# Exploring a minibinder's interface with DNA polymerase III subunit chi

The target is the chi subunit of DNA polymerase III from *Dethiosulfatarculus sandiegensis*, and the binder is a helical protein of 74 residues. All structures and binding effects here are computed predictions, with no experimental measurements behind them.

Target sequence: MFVMDAVRHEFVNLAKVGLAPEKACARLAASLQAGGERVLILCADETQAREMDRLLWEFDPVSFVPHGLMTEEGAEQEPVLICFGEASNRNQAEILISLYIPELPFTGGFKHVIQFVPAEDGPELKKARDRYRELKNSGMQLMHTTHLN

Starting binder: MSLEFQVKQKLFALVAAGADPETYEALREEFLDAMDAIRAAGGQPSETLGLAFRRLLIAIEQAREEAEERRRRQ

This is the structural model for those sequences.
């Protein structure tokens, strides 16, 4: 069990970044992988996971992101792994990018957790604000990101 | 390991190392052979294998352009 006060939590403000969550995720994953990091992408469902797979293959024809989708044999060997369903750090990632607000205990296995603040009002925005408040009240290291290069 | 895994791993390795057009074109034939073998066994190539194949075609085009540029500089 990891000590949660060692984990950096980053909240990406989608309204200010001006991107759909999947595109922001793809850009972040590509940048982190190019820097040598291992990344787990956690999707809310299989449909979103397949969209992330397509985006990582296609979103930038001049970049290349080695990655796997969890339904593929051997995908956990890749530096970027796309998962849905039960959360599990199958590729021994150091960084979590979660397209939904993950269960807090699961985040303890990472050095850096990236999650999103939706542009639209609704239950997901409430979840993001509640998690931010929870982490702030617990004294966790927090980042609020409003720009992606 | 599956045929899909094998050809995808070769693609990742070639892109990481850089390859000339002929090497990428040989891998293109391996992808086609793998897809044919999957269908012959009664299966269907996965969506992600199709996406990887399309990315390989882009890699071939890029390698051809780089080779042409290199020739002009010599």
């Amino acid at each position: 069990m990891f000590v949660m006060d060692a984990v950096r939590h980053e909240f990406v403000n989608l309204a200010k970044v001006g991107l759909a969550p999947e595109k922001a995720c793809a850009r972040l994953a590509a940048s982190l992988q190019a820097g040598g990091e291992r990344v787990l992408i956690l999707c809310a469902d299989e449909t979103q996971a397949r969209e992330m797979d397509r985006l990582l293959w296609e979103f930038d024809p001049v970049s290349f992101v080695p990655h796997g989708l969890m339904t593929e044999e051997g995908a956990e060997q890749e530096p970027v792994l796309i998962c849905f369903g039960e959360a599990s750090n199958r590729n021994q990632a150091e960084i979590l990018i979660s397209l939904y607000i993950p269960e807090l205990p699961f985040t303890g296995g990472f050095k850096h957790v990236i999650q999103f603040v939706p542009a639209e009002d609704g239950p997901e925005l409430k979840k993001a604000r509640d998690r931010y408040r929870e982490l702030k009240n617990s004294g966790m290291q927090l980042m609020h990101t409003t720009h992606l290069n | 390991m599956s045929l899909e895994f094998q050809v995808k791993q070769k693609l990742f390795a070639l892109v990481a190392a850089g390859a000339d057009p002929e090497t990428y074109e040989a891998l293109r034939e391996e992808f086609l052979d793998a897809m044919d073998a999957i269908r012959a066994a009664g299966g269907q190539p996965s969506e992600t294998l199709g996406l990887a194949f399309r990315r390989l075609l882009i890699a071939i085009e890029q390698a051809r352009e780089e080779a042409e540029e290199r020739r002009r500089r010599q």

The target's site centres on Trp57 and Phe64, with Pro61 and Pro66 adding nonpolar surface. Around them lie the charged helix residues Asp53, Arg54 and Glu58, and the acidic loop residues Glu72, Glu73 and Glu78.

Each step mutates the template, meaning the best binder so far, and is judged against it.

## The aromatic centre and acidic rim

Step 1 is F12L+R55N. Binder Phe12, in helix 1, rests against target Trp57, Phe64, Pro66 and Glu78. Binder Arg55, in helix 3, touches the same two aromatic rings and hydrogen-bonds to the backbone of target Ser63. Predicted binding is greatly reduced. The leucine keeps only target Trp57, while the asparagine bonds to that residue's backbone and touches target Pro61 and Phe64. Shorter side chains probably cover the centre less well, though neither mutation is isolated.

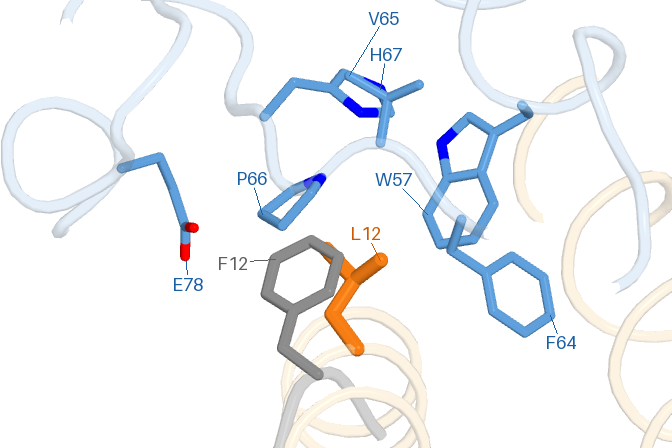
F12L near target Trp57, Phe64 and Pro66, with the old side chain gray, the new one orange and target residues blue. Dashes in these pictures mark polar contacts in a single prediction; some don't hold up in repeat predictions, and the text doesn't count them.

Step 2, M1V+V15I+A52W, changes binder Met1, Val15 and Ala52, which touch target Glu73, Phe64 and Trp57, respectively. The combination is expected to hurt badly. No reliable bound arrangement emerges, so crowding between the new tryptophan and target Trp57 is only a guess.

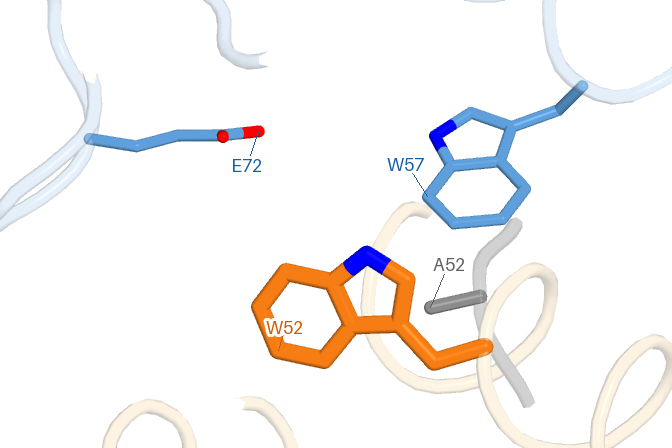
A52W beside target Trp57 and Glu72.

Step 3 tests A52L alone, enlarging the methyl group that meets target Trp57. This is predicted to diminish binding sharply. The binder cannot be placed with confidence, suggesting little spare room here while the surrounding residues stay as they are.

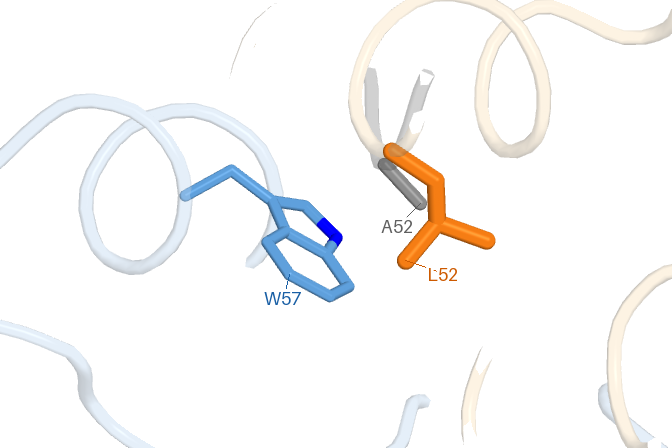
A52L beside target Trp57.

Step 4, F12V+A52L, repeats that mutation and shrinks the binder ring spanning target Trp57, Phe64, Pro66 and Glu78. Predicted binding is essentially unchanged, and the template stays. The leucine now lies against target Trp57, and the valine touches only target Phe64. Removing bulk on one side of the tryptophan may make room on another: a mutation's effect can depend on its neighbours.

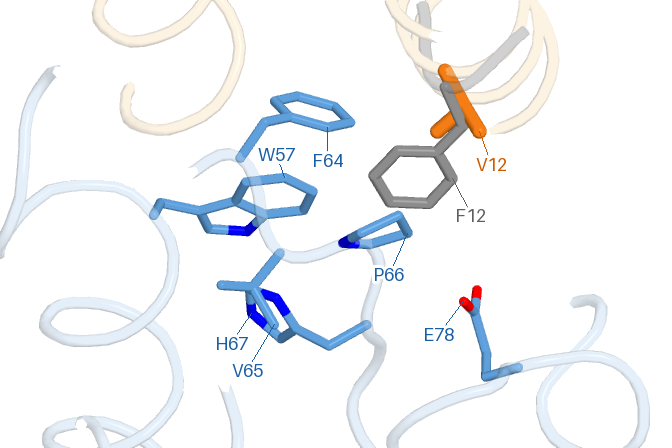
F12V among target Trp57, Phe64, Pro66 and Glu78.

Step 5, F12R+A52S, makes the same two partners of target Trp57 polar. It is expected to reduce affinity greatly. There is no trustworthy complex to inspect, but burying charged or polar groups against aromatic rings could cost them favourable contact with water.

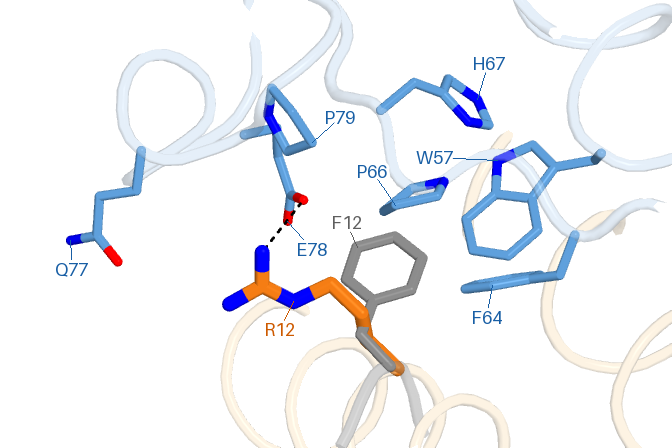
F12R near target Trp57, Phe64 and Glu78.

Step 6, M1W+A52Y, puts aromatic rings where the binder touches target Glu73 and Trp57. Predicted binding falls steeply, and the binder's placement is uncertain. As in step 3, a large residue at binder position 52 may not fit while Phe12 remains.

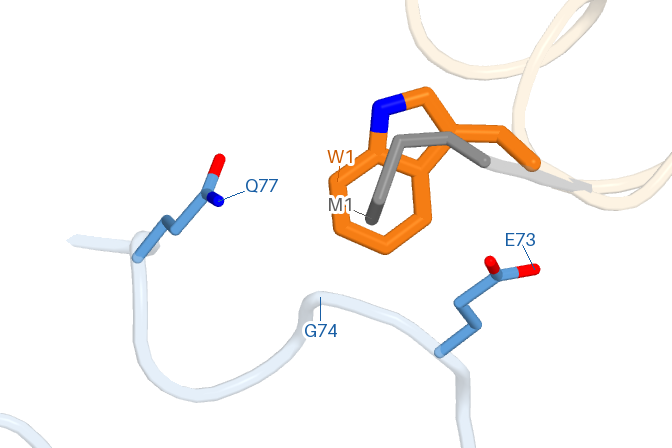
M1W near target Glu73, Gly74 and Gln77.

Step 7 is K8H. Binder Lys8, in helix 1, lies along target Trp57, hydrogen-bonds to the backbone of target His67 and forms a salt bridge with target Glu72. The mutation is expected to hurt severely, and gives no dependable bound model. Histidine, shorter and mostly neutral, probably cannot supply both lysine's nonpolar stem and its charged tip.

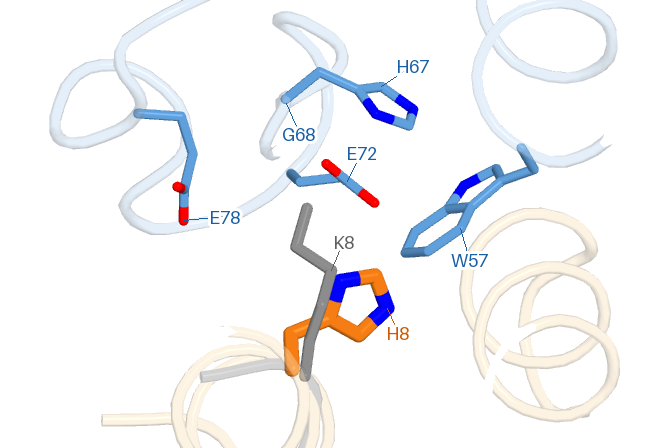
K8H overlaid on the template's pose, with target Trp57, His67 and Glu72.

## Along the target's Pro61 loop

Step 8, I58V+Q62L, alters helix 3, where binder Ile58 grazes target Pro61 and binder Gln62 hydrogen-bonds to that proline's backbone. Predicted binding is improved, and both mutations enter the template. The valine sits against the proline, whereas the leucine only brushes it. A better nonpolar fit may outweigh the lost hydrogen bond, although the two contributions cannot be separated.

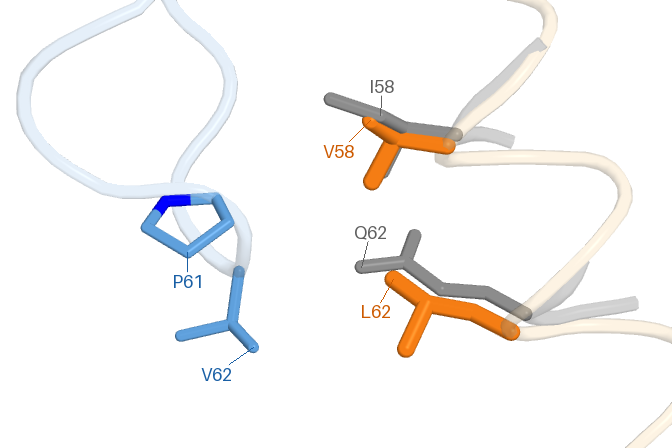
I58V+Q62L beside target Pro61 and Val62.

Step 9 is S2K+R55E. Binder Ser2 hydrogen-bonds to target Glu73, while binder Arg55 meets target Trp57, Ser63 and Phe64. The pair is predicted to diminish binding greatly. No convincing complex results; plausibly, glutamate is ill suited to a region of backbone carbonyls and acidic side chains.

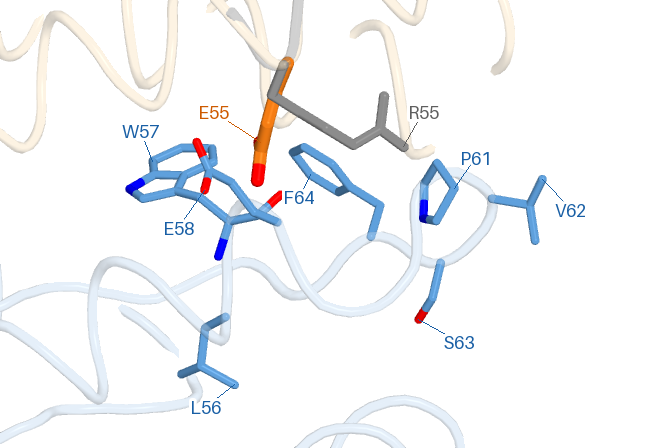
R55E overlaid on the template's pose, with target Trp57, Glu58, Ser63 and Phe64.

## The target helix and its adjoining loop

Step 10 is M35F+L51F+E69R. Binder Leu51, in helix 3, touches target Arg54, Trp57 and Glu58; binder Met35 (helix 2) and Glu69 (helix 3) make no lasting target contact. The trio is expected to enhance affinity and is carried forward. Binder Phe51 meets target Asp53, Arg54 and Trp57, while the other two positions still lack steady contact. A flat ring suits arginine and tryptophan neighbours, but indirect effects of the other mutations remain possible.

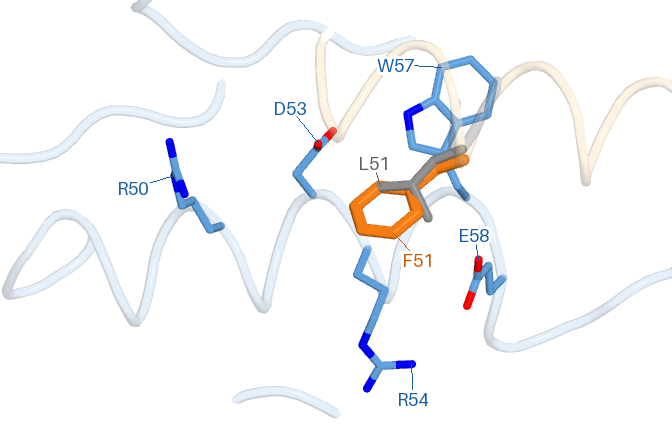
L51F near target Asp53, Arg54, Trp57 and Glu58.

Step 11, F51L+R54H, takes that ring away and replaces the binder's own Arg54, which forms a salt bridge with target Glu58. Predicted binding is much reduced. The leucine resumes its earlier contacts, and the histidine finds no stable partner. Losing the charge pair probably adds to any cost of losing the ring.

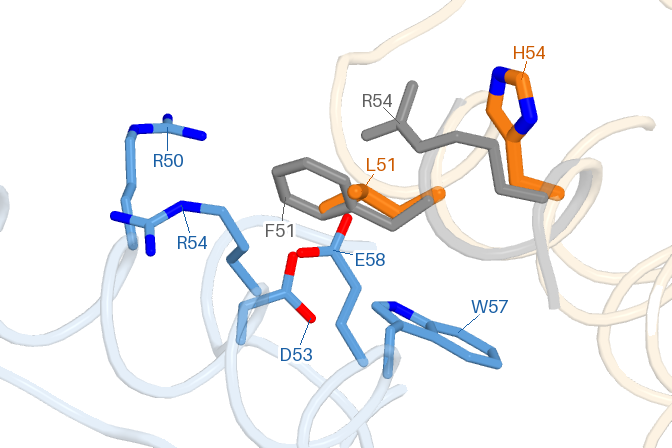
F51L+R54H facing target Asp53, Arg54, Trp57 and Glu58.

Step 12, A59T, changes a helix 3 alanine with no persistent target contact. It is predicted to boost binding and joins the template. The threonine only skims target Phe64, but binder Arg55 gains hydrogen bonds to the backbones of target Trp57, Asp60 and Pro61. The benefit may be indirect, with threonine positioning the arginine one helical turn away.

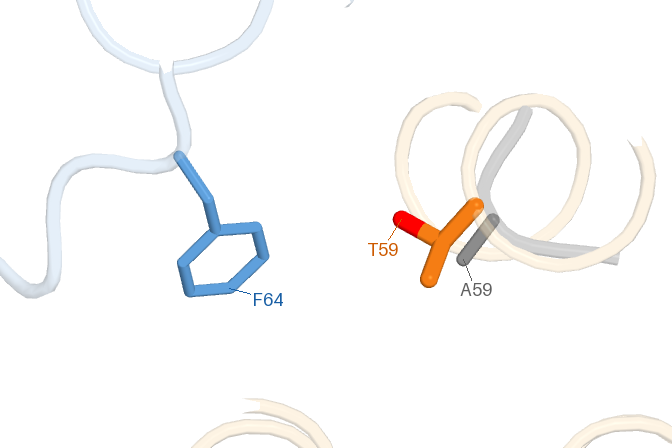
A59T beside target Phe64.

## Both flanks of the target's Trp57

Step 13 is K8S+V15I. Binder Lys8 links target Trp57, His67 and Glu72, and binder Val15 touches target Phe64. Expected affinity drops sharply, with no reliable placement of the binder. Serine presumably cannot reach lysine's partners, though the bulkier isoleucine may also contribute.

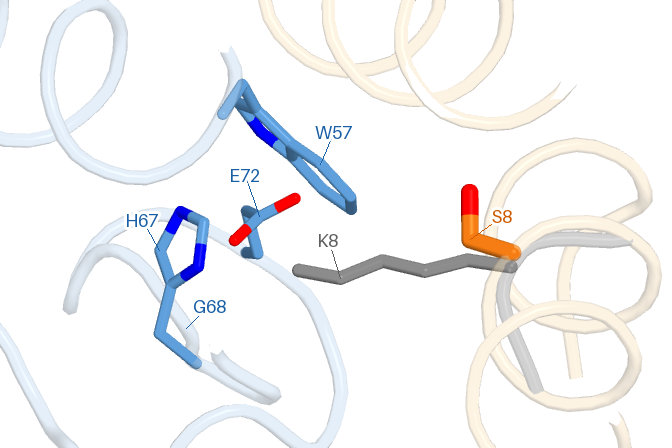
K8S overlaid on the template's pose, with target Trp57, His67 and Glu72.

Step 14, F51I+R55Q, replaces the ring against the target helix and the arginine bonded to the backbones of target Trp57, Asp60, Pro61 and Ser63. Together they are expected to hurt greatly. Both new residues still touch target Trp57, but those hydrogen bonds vanish, as does the salt bridge from binder Arg54 to target Glu58. Glutamine likely lacks the reach and donor groups to replace arginine.

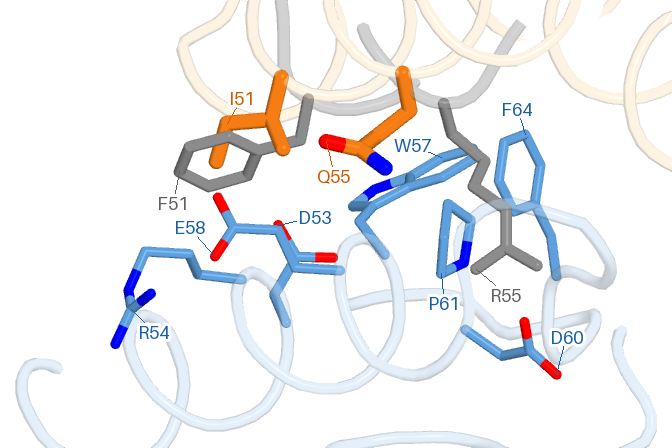
F51I+R55Q near target Arg54, Trp57, Pro61 and Phe64.

Step 15, F51Y+A52N, adds polar groups at adjacent binder positions that both touch target Trp57. Predicted binding is strongly reduced. The modelled complex is too uncertain for contacts to explain why.

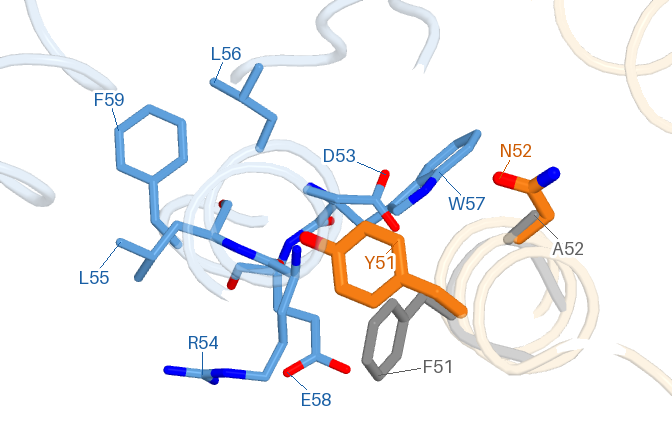
F51Y+A52N overlaid on the template's pose, with target Asp53, Arg54 and Trp57.

Step 16 is K8M+L11Y+F51H. All three original binder residues touch target Trp57, and binder Leu11 also meets target Phe64. The set is predicted to diminish binding severely, leaving no credible bound structure. Methionine cannot form lysine's salt bridge, and the two polar rings may disturb the packing, but the causes are entangled.

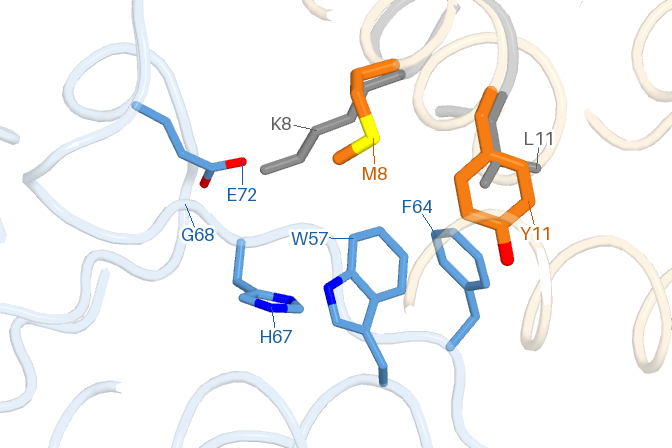
K8M+L11Y overlaid on the template's pose, with target Trp57, Phe64 and Glu72.

## The whole interface

The best design is the template from step 12, carrying M35F+L51F+I58V+A59T+Q62L+E69R. Its predicted binding is greatly improved over the start, and its interface is modelled with confidence.

Final binder: MSLEFQVKQKLFALVAAGADPETYEALREEFLDAFDAIRAAGGQPSETLGFAFRRLLVTIELAREEAERRRRRQ

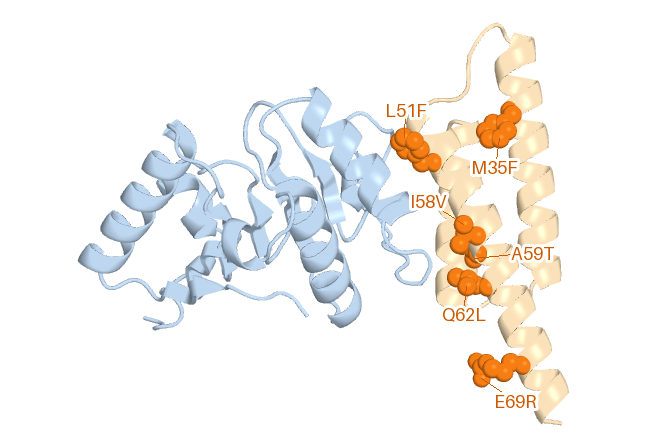
The final complex, with the target pale blue, the binder pale orange and side chains that differ from the start as orange spheres.

The predictions favour a close nonpolar fit around target Trp57 and Phe64, supplied by binder Leu11, Phe12, Val15, Phe51 and a small Ala52. They also favour long, positive binder side chains: Lys8 for target His67 and Glu72, Arg54 for target Glu58, and Arg55 for the target's loop backbone, apparently aided by binder Thr59. At target Pro61, they prefer binder Val58 together with Leu62. Binder Ser2, Gln9 and Thr48 add hydrogen bonds to the acidic rim, though none is tested alone.

The same predictions argue against shortening the positive side chains or removing their charge, adding polar groups to the nonpolar patch, and enlarging binder position 52 without making room nearby. Much of this evidence comes from combined mutations, so it supports the overall pattern more firmly than any single residue choice.